The nanobody covered a largely helical face of a bacterial target, aminoacyl carrier protein 1. Methionines and leucines formed a hydrophobic patch there, bordered by charged side chains and a loop whose backbone was available for hydrogen bonds.

Target sequence: MTPETRITAVVVRQLKERSITRAIGPGDDLREAGLSSMDMLNLVLAIEAEFDLTIPESGITPANFRCIAAISDLVGALLERT

Starting nanobody: EVQLQASGGGLVQPGGSLRLSCAASGITDDLWLMSWYRQAPGKQREVVATILNPASMFYQDSVEGRFTISRDMAKNTVYLQMNSLKPEDTAVYFCNAEDRRGGDGDYWGQGTQVTVSS

Here is the predicted structure of the unmutated complex.
């Protein structure tokens, strides 16, 4: 599975936990889709667990976690450095 | 060993402001997530705000827009600026720090009482 597909599954699971059923595209802002501030922290942790990664603190930014595409870019870059 | 010292609590009227401080001392190199929790009488302790770095802050929905968490890396101190305080914010507030590499788990400070009463 591609990193983007795996990231999408993580995001969709969190959206379902908030009872959010709308379709979500790779560029859609996750806070505007309904994830709370604490949901975004949980998302960071879930992405680390999904990919067995330690994301540098400098990489944990609102911009990098704004949408699925941004998270995919971050994860892709981190995976290439291994 | 890490020790956390929380301070700054007090009694204020609704609409007032307080600033909490949490100073970390000891071997702090591995700390990464620092948080404020609160516990009201008869309720479970709940997370209020978490900070990783000055650009990455996370808040409980009920306090977002009113509370601001910040961190002074040079002083190893985390702050919680609490504005527009409400009676429901009344609780004992605790600071917490998590060790990134695992091992001994997380660290807790002693609580500081915040009371919001007319």
């Amino acid at each position: 599975m591609t990193p983007e597909t795996r990231i999408t599954a993580v995001v969709v699971r969190q959206l379902k936990e908030r009872s959010i059923t709308r379709a979500i595209g790779p560029g859609d802002d996750l806070r505007e889709a309904g994830l709370s501030s604490m949901d975004m922290l949980n998302l960071v942790l879930a992405i680390e667990a999904e990919f067995d990664l330690t994301i540098p603190e400098s990489g944990i930014t609102p911009a990098n976690f704004r949408c699925i595409a941004a998270i995919s870019d971050l994860v892709g870059a981190l995976l290439e450095r291994t | 060993e890490v020790q956390l010292q929380a301070s700054g609590g007090g009694l204020v009227q609704p609409g007032g402001s307080l600033r909490l401080s949490c100073a970390a001392s000891g071997i702090t190199d591995d700390l990464w997530l620092m948080s404020w929790y609160r516990q009201a009488p008869g309720k479970q302790r709940e997370v209020v705000a978490t900070i990783l770095n000055p650009a990455s802050m996370f808040y409980q929905d009920s306090v977002e827009g009113r509370f601001t968490i910040s961190r002074d890396m040079a002083k190893n101190t985390v702050y919680l600026q609490m504005n527009s305080l409400k009676p429901e914010d009344t609780a004992v507030y605790f600071c917490n720090a998590e060790d990134r590499r695992g091992g001994d788990g997380d660290y807790w400070g002693q609580g500081t009482q915040v009371t919001v009463s007319s």

Residues are numbered sequentially along each chain, without an antibody numbering scheme. Every structure and every effect on binding described here was computed, and none was measured.

At the start, the binder's CDR2 lay across the patch, with F58 against target S37, M38, M40 and L41. From CDR1, W32 rested on target L45. Framework E64 and CDR3's R100 formed salt bridges with target R31 and E48, respectively. Each mutant was made from the best design so far.

## Mutant 1

Y59I/R100N made the modelled interaction far weaker than the starting design's. Binder Y59 had hydrogen-bonded through its backbone to target S37, while R100 engaged target E48 and the I55 backbone. No reliable pose emerged. Short, neutral asparagine cannot form that salt bridge, although either mutation could have been responsible.

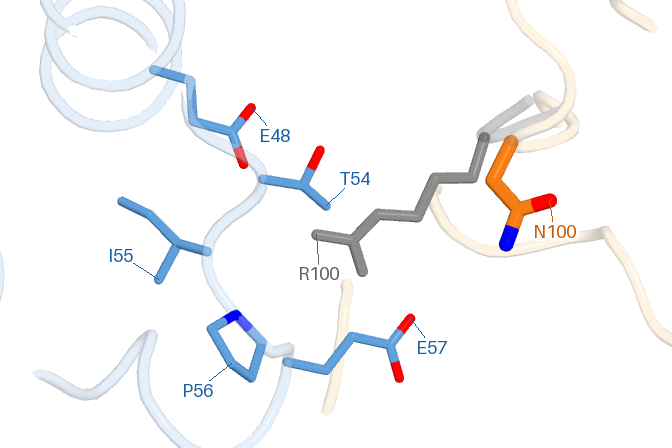
R100N overlaid on the earlier pose, with the old side chain gray, the new one orange, and target E48 and T54 to E57 blue. These views use one predicted model apiece and draw its polar contacts as dashes; only those that persist from model to model count as bonds in the text.

## Mutant 2

With L33F/Y59H, the nanobody was much less likely to bind, by the model. L33 in CDR1 had only grazed target L41, and the mutant could not be placed confidently. Phenylalanine may have been too bulky there, or histidine may have unsettled CDR2 beside target S37.

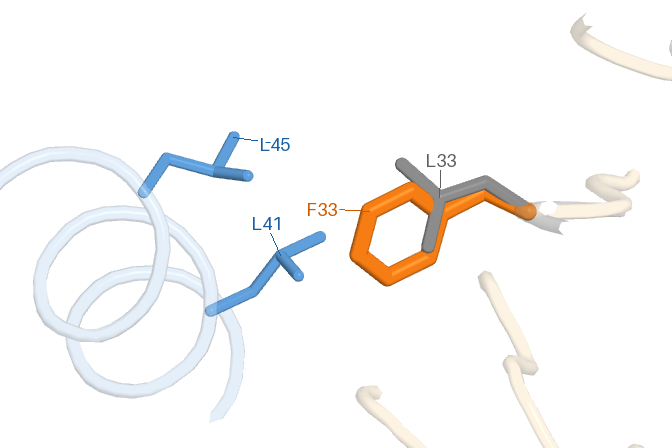
L33F near target L41 and L45, overlaid on the earlier pose.

## Mutant 3

F58Y/Y59R sharply weakened predicted binding. No dependable pose remained to explain why. Tyrosine added a hydroxyl where binder F58 had met the hydrophobic patch, and burying an unpaired polar group is costly, but the neighbouring arginine could also have mattered.

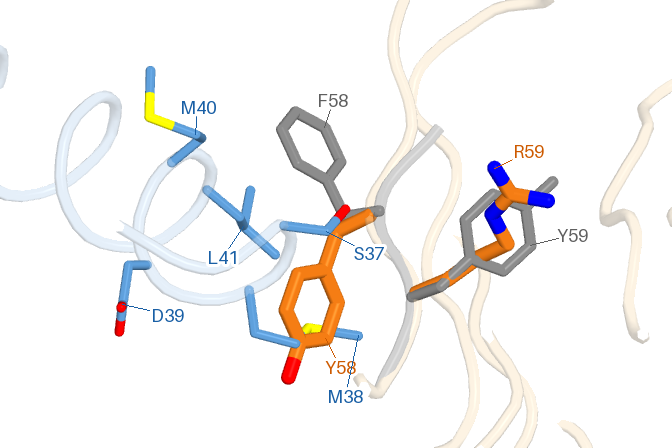
F58Y/Y59R beside target S37 to L41, overlaid on the earlier pose.

## Mutant 4

L52I/A55T made the modelled interaction much stronger, and this became the best design so far. Binder I52 packed against target I60 as leucine had, while T55 brushed target I60, T61 and P62, where alanine had reached only P62. Binder N53 gained a hydrogen bond to the target I60 backbone. Both new side chains are beta-branched and may have steadied CDR2 against this loop.

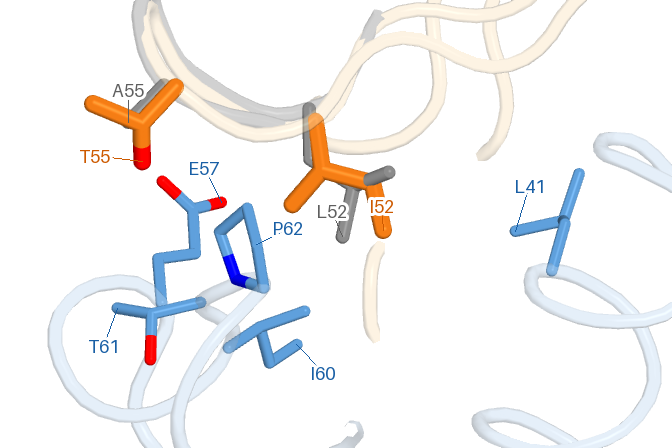
L52I/A55T with target L41, E57 and I60 to P62.

## Mutant 5

After W32Y/L33V, predicted binding fell steeply. Binder position 32 traded target L45 for packing and a hydrogen bond with E48, and V33 settled against L45. Despite new contacts elsewhere, binder N53 and S56 lost their hydrogen bonds to the target backbone, suggesting that the CDR1 changes had displaced CDR2.

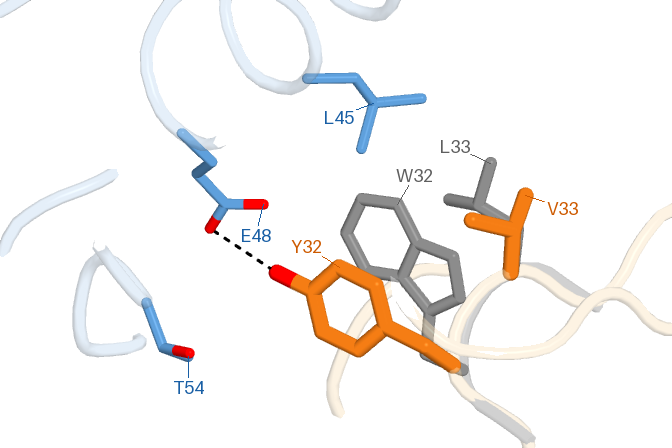
W32Y/L33V near target L45, E48 and T54, with the old binder overlaid on the new pose.

## Mutant 6

S56A/F58M left the nanobody far less likely to bind, by the model. Alanine removed the hydroxyl that had bonded to the target I60 backbone, and flexible methionine replaced the flat ring on the patch. With no trustworthy pose, this mutant alone could not show which loss mattered.

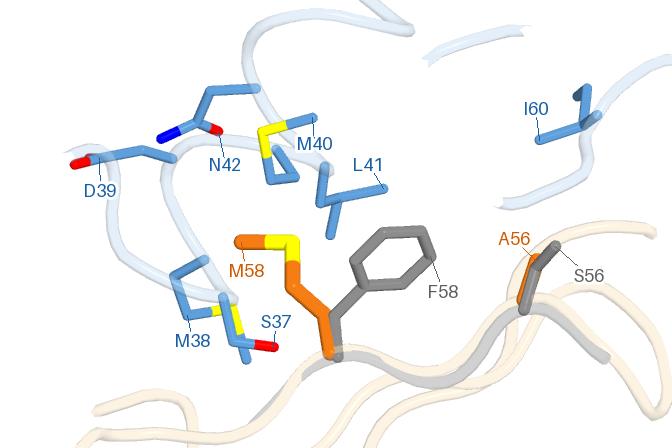
S56A/F58M by target S37 to N42 and I60, overlaid on the earlier pose.

## Mutant 7

The modelled interaction became far weaker with I52M/T55I/Y59H. The replaced residues had touched both the target's I60 loop and S37, so CDR2 was altered at two footholds. Its new placement was uncertain, leaving the cause unresolved.

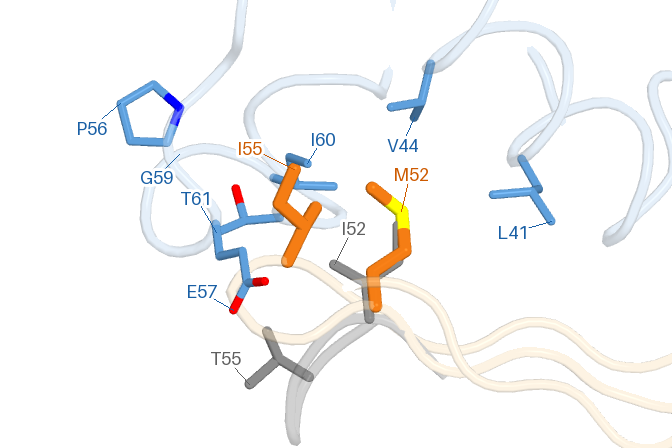
I52M/T55I near target L41, V44, E57 and I60, overlaid on the earlier pose.

## Mutant 8

L31F/Y59T greatly reduced predicted binding. Binder L31 had skimmed target E57, whereas F31 packed against target T54, I55 and P56. However, binder T59 lacked the backbone hydrogen bond to target S37, and W32 came off target L45. The added packing apparently did not repay those losses.

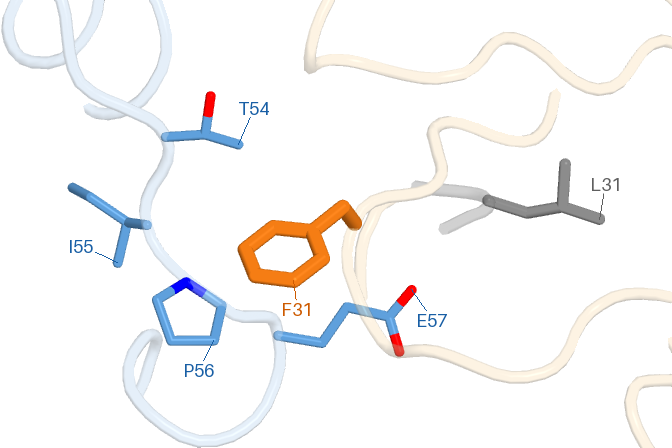
L31F with target T54 to E57, the old binder overlaid on the new pose.

## Mutant 9

W32N/T55L weakened the modelled interaction. Neither new residue held a steady contact, so the tryptophan's packing on target L45 and the threonine's light touch on the loop were gone. Binder R100 gained packing on target L45 and E48, but N53 lost its bond to target I60. Small, polar asparagine was probably a poor cover for a leucine.

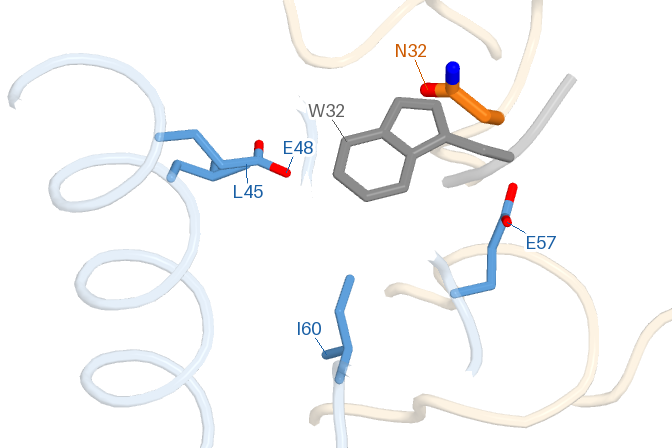
W32N with target L45, E48, E57 and I60.

## Mutant 10

By the model, Y59D/R100L made binding much less likely. No convincing pose was found. Leucine could supply neither arginine's charge for target E48 nor its side-chain hydrogen bond to target I55, though the accompanying change at binder Y59 again confounded the result.

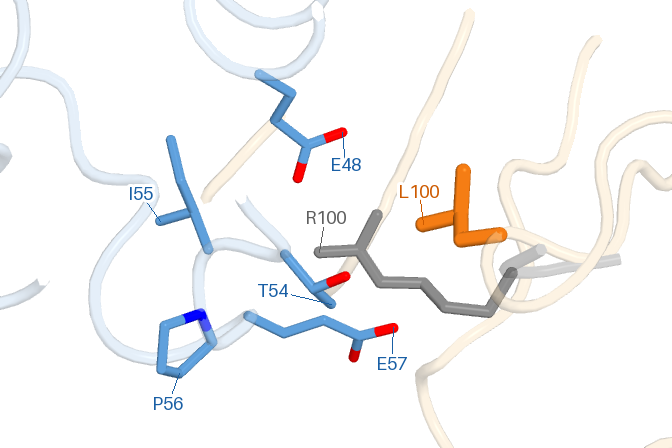
R100L near target E48 and T54 to E57, overlaid on the earlier pose.

## Mutant 11

L33F/I52M gave a far weaker modelled interaction. Binder L33 had lightly touched target L41 and L45, and I52 had rested on target I60. The mutant had no reliable pose although both positions stayed hydrophobic, which suggested that shape mattered.

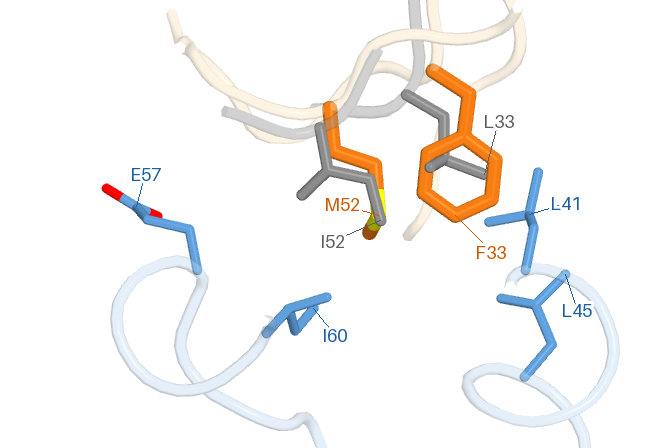
L33F/I52M with target L41, L45, E57 and I60.

## Mutant 12

S56A/M57T strengthened the modelled interaction, and both mutations were carried forward. Binder A56 packed against target I60 in place of serine's hydrogen bond, T57 grazed target S37 as methionine had, and I52 gained packing on target E57. The serine's bond was thus dispensable here, pointing to F58M as the likelier problem in mutant 6.

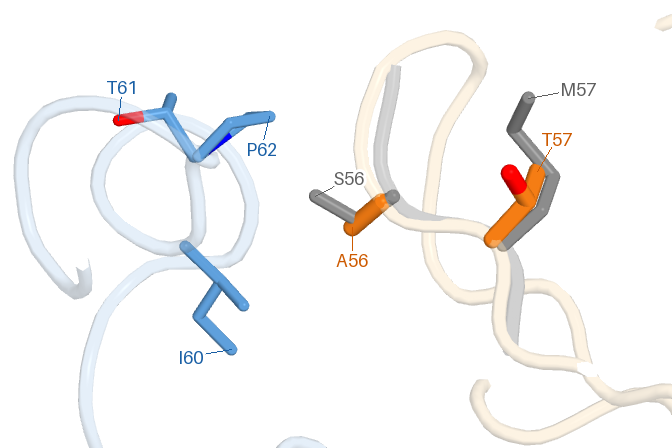
S56A/M57T with target I60, T61 and P62.

## Mutant 13

With P54A/G103L, predicted binding dropped sharply. Neither position had held a steady contact; afterwards binder A54 just reached target E57, and L103 in CDR3 still had none. Binder T55 gained a hydrogen bond to target E57, but N53 lost its bonds to the target E57 and I60 backbone. Removing proline's constraint may have rearranged CDR2.

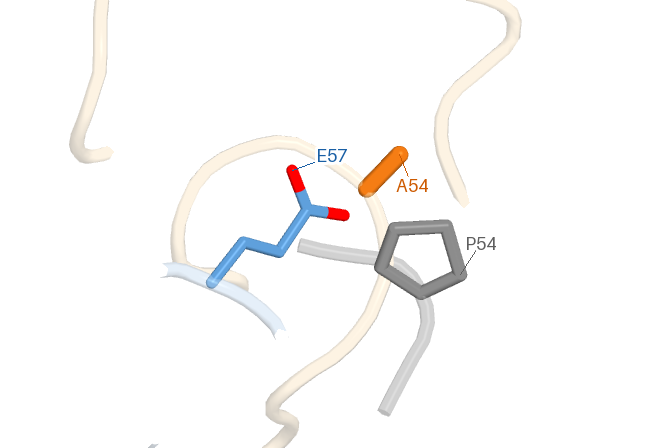
P54A beside target E57, with the old binder overlaid on the new pose.

## Mutant 14

T50I/Y59F was less likely to bind, by the model. Binder I50 added target M38 to threonine's contact with L41, and F59 kept the backbone hydrogen bond to target S37. Each position lost a hydroxyl, but the contacts did not explain the decline.

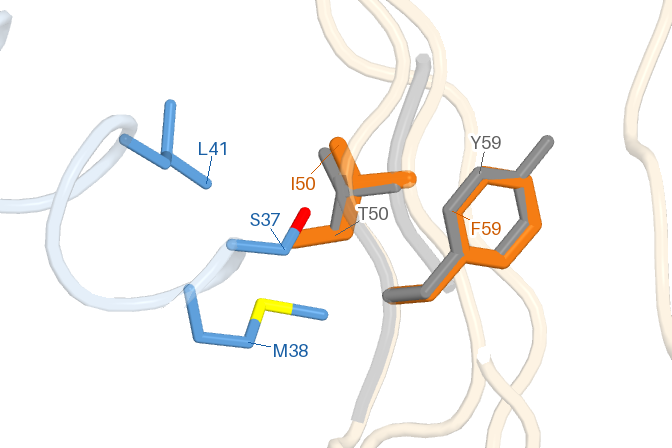
T50I/Y59F with target S37, M38 and L41.

## Mutant 15

N53F/T55E/F58Y weakened the modelled interaction greatly, leaving no credible pose. Phenylalanine could not reproduce asparagine's hydrogen bonds to the target loop, glutamate brought a like charge towards target E57, and tyrosine again offered the patch a hydroxyl. Any of these could have contributed.

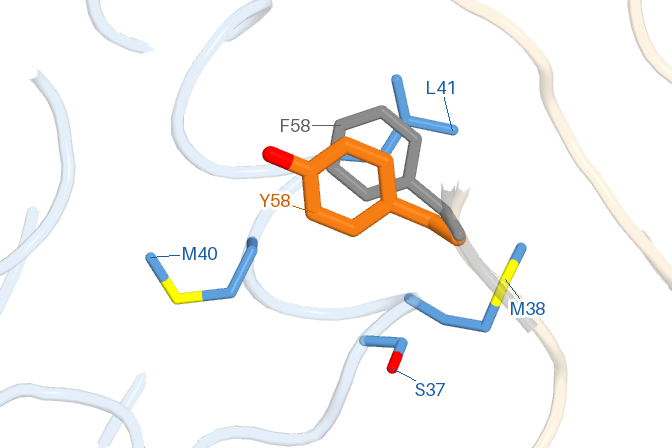
F58Y with target S37, M38, M40 and L41.

## Mutant 16

N53G/P54A/G103L made binding more likely, by the model, and became the best design so far. Binder G53 gave up asparagine's hydrogen bonds, but the A54 backbone now bonded to target E57. In CDR1, L33 took over from W32 on target L45, and D30 packed against target E57 despite their like charges.

Only N53G distinguished this from mutant 13, so glycine made the difference in this setting, perhaps by letting the proline-free turn adopt a better fit.

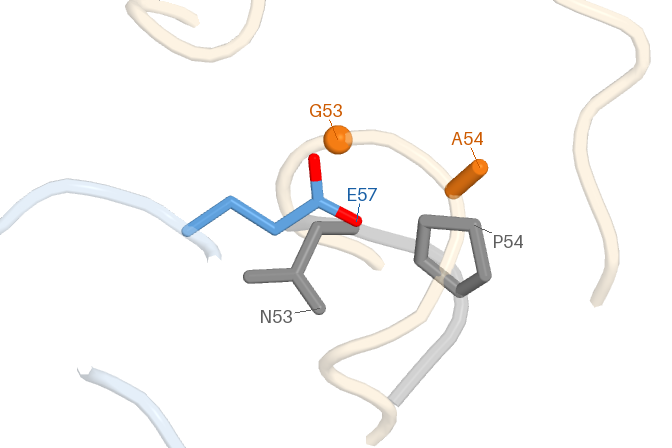
N53G/P54A beside target E57, with the old binder overlaid on the new pose.

## Mutant 17

Predicted binding was far weaker after G53S/F58D, and the pose was uncertain. Aspartate put a charge where the binder's ring had covered target M38, M40 and L41, a probable mismatch. Serine may also have restricted the turn beside target E57.

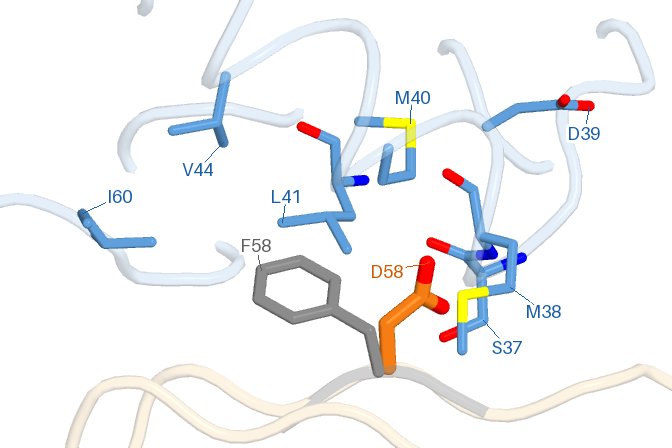
F58D near target S37 to L41, V44 and I60, overlaid on the earlier pose.

## Mutant 18

G53P/F58P/Y59F produced a much weaker modelled interaction, with no settled pose. Proline restricts the backbone and lacks an amide hydrogen, so these mutations may have distorted CDR2 as well as removing its ring from the target's patch.

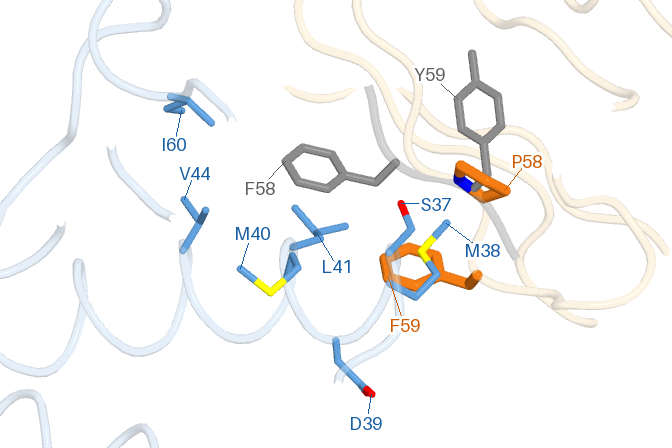
F58P/Y59F near target S37 to L41, V44 and I60, overlaid on the earlier pose.

## Mutant 19

L33F/I52M, now on the newer background, made binding far less likely, by the model. Binder F33 kept leucine's contact with target L45, but M52 packed on target L41 instead of I60, and D30 lost its packing on target E57. A looser hold on the target loop was a plausible cause.

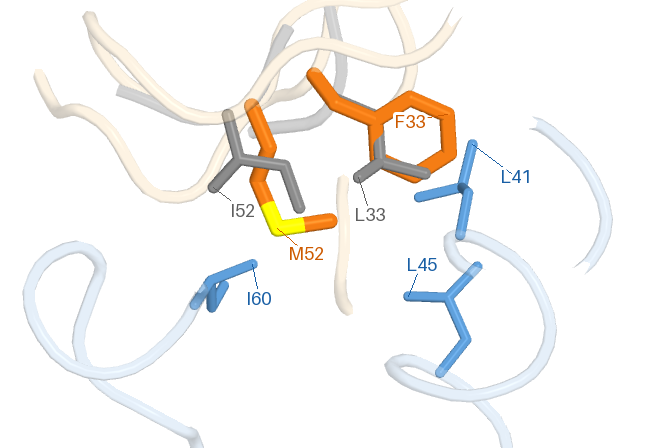
L33F/I52M with target L41, L45 and I60.

## The resulting design

Mutant 16 was the best overall. It carried L52I/N53G/P54A/A55T/S56A/M57T/G103L, with a confidently predicted interface and a much stronger modelled interaction than the start.

Final sequence: EVQLQASGGGLVQPGGSLRLSCAASGITDDLWLMSWYRQAPGKQREVVATIIGATATFYQDSVEGRFTISRDMAKNTVYLQMNSLKPEDTAVYFCNAEDRRGLDGDYWGQGTQVTVSS

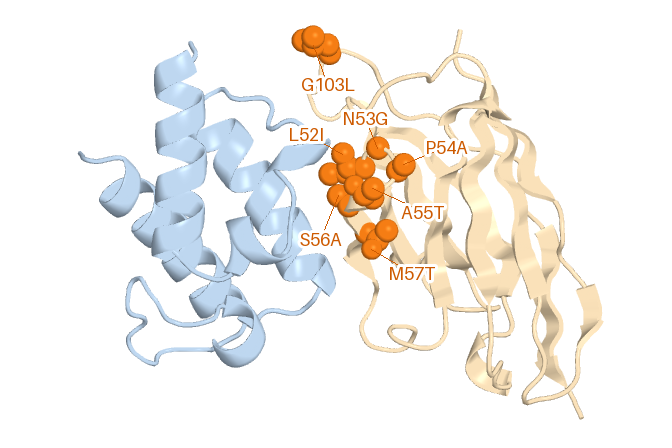
The final complex, with the target pale blue, the binder pale orange and side chains that differ from the start as orange spheres.

The predictions favored a hydrophobic centre: binder F58 on the patch, V47 on target M38, T50 on target L41, and L33 on target L45. Against target I60 they favored branched I52 and small A56, with a flexible G53 and A54 turn in which A54 and polar T55 hydrogen-bonded to target E57. At the rim, the best design retained acidic E64 for target R31, basic R100 for target E48, and the Y59 backbone bond to target S37.

Because mutations came in groups, the cautions are inferences. Every mutant that replaced binder W32, L33, F58, Y59 or R100, or put methionine at 52, fared worse. The predictions favored leaving those residues in place and avoiding polar groups at 58, extra bulk at 33, and new packing gained at the expense of the hold on target S37 or I60.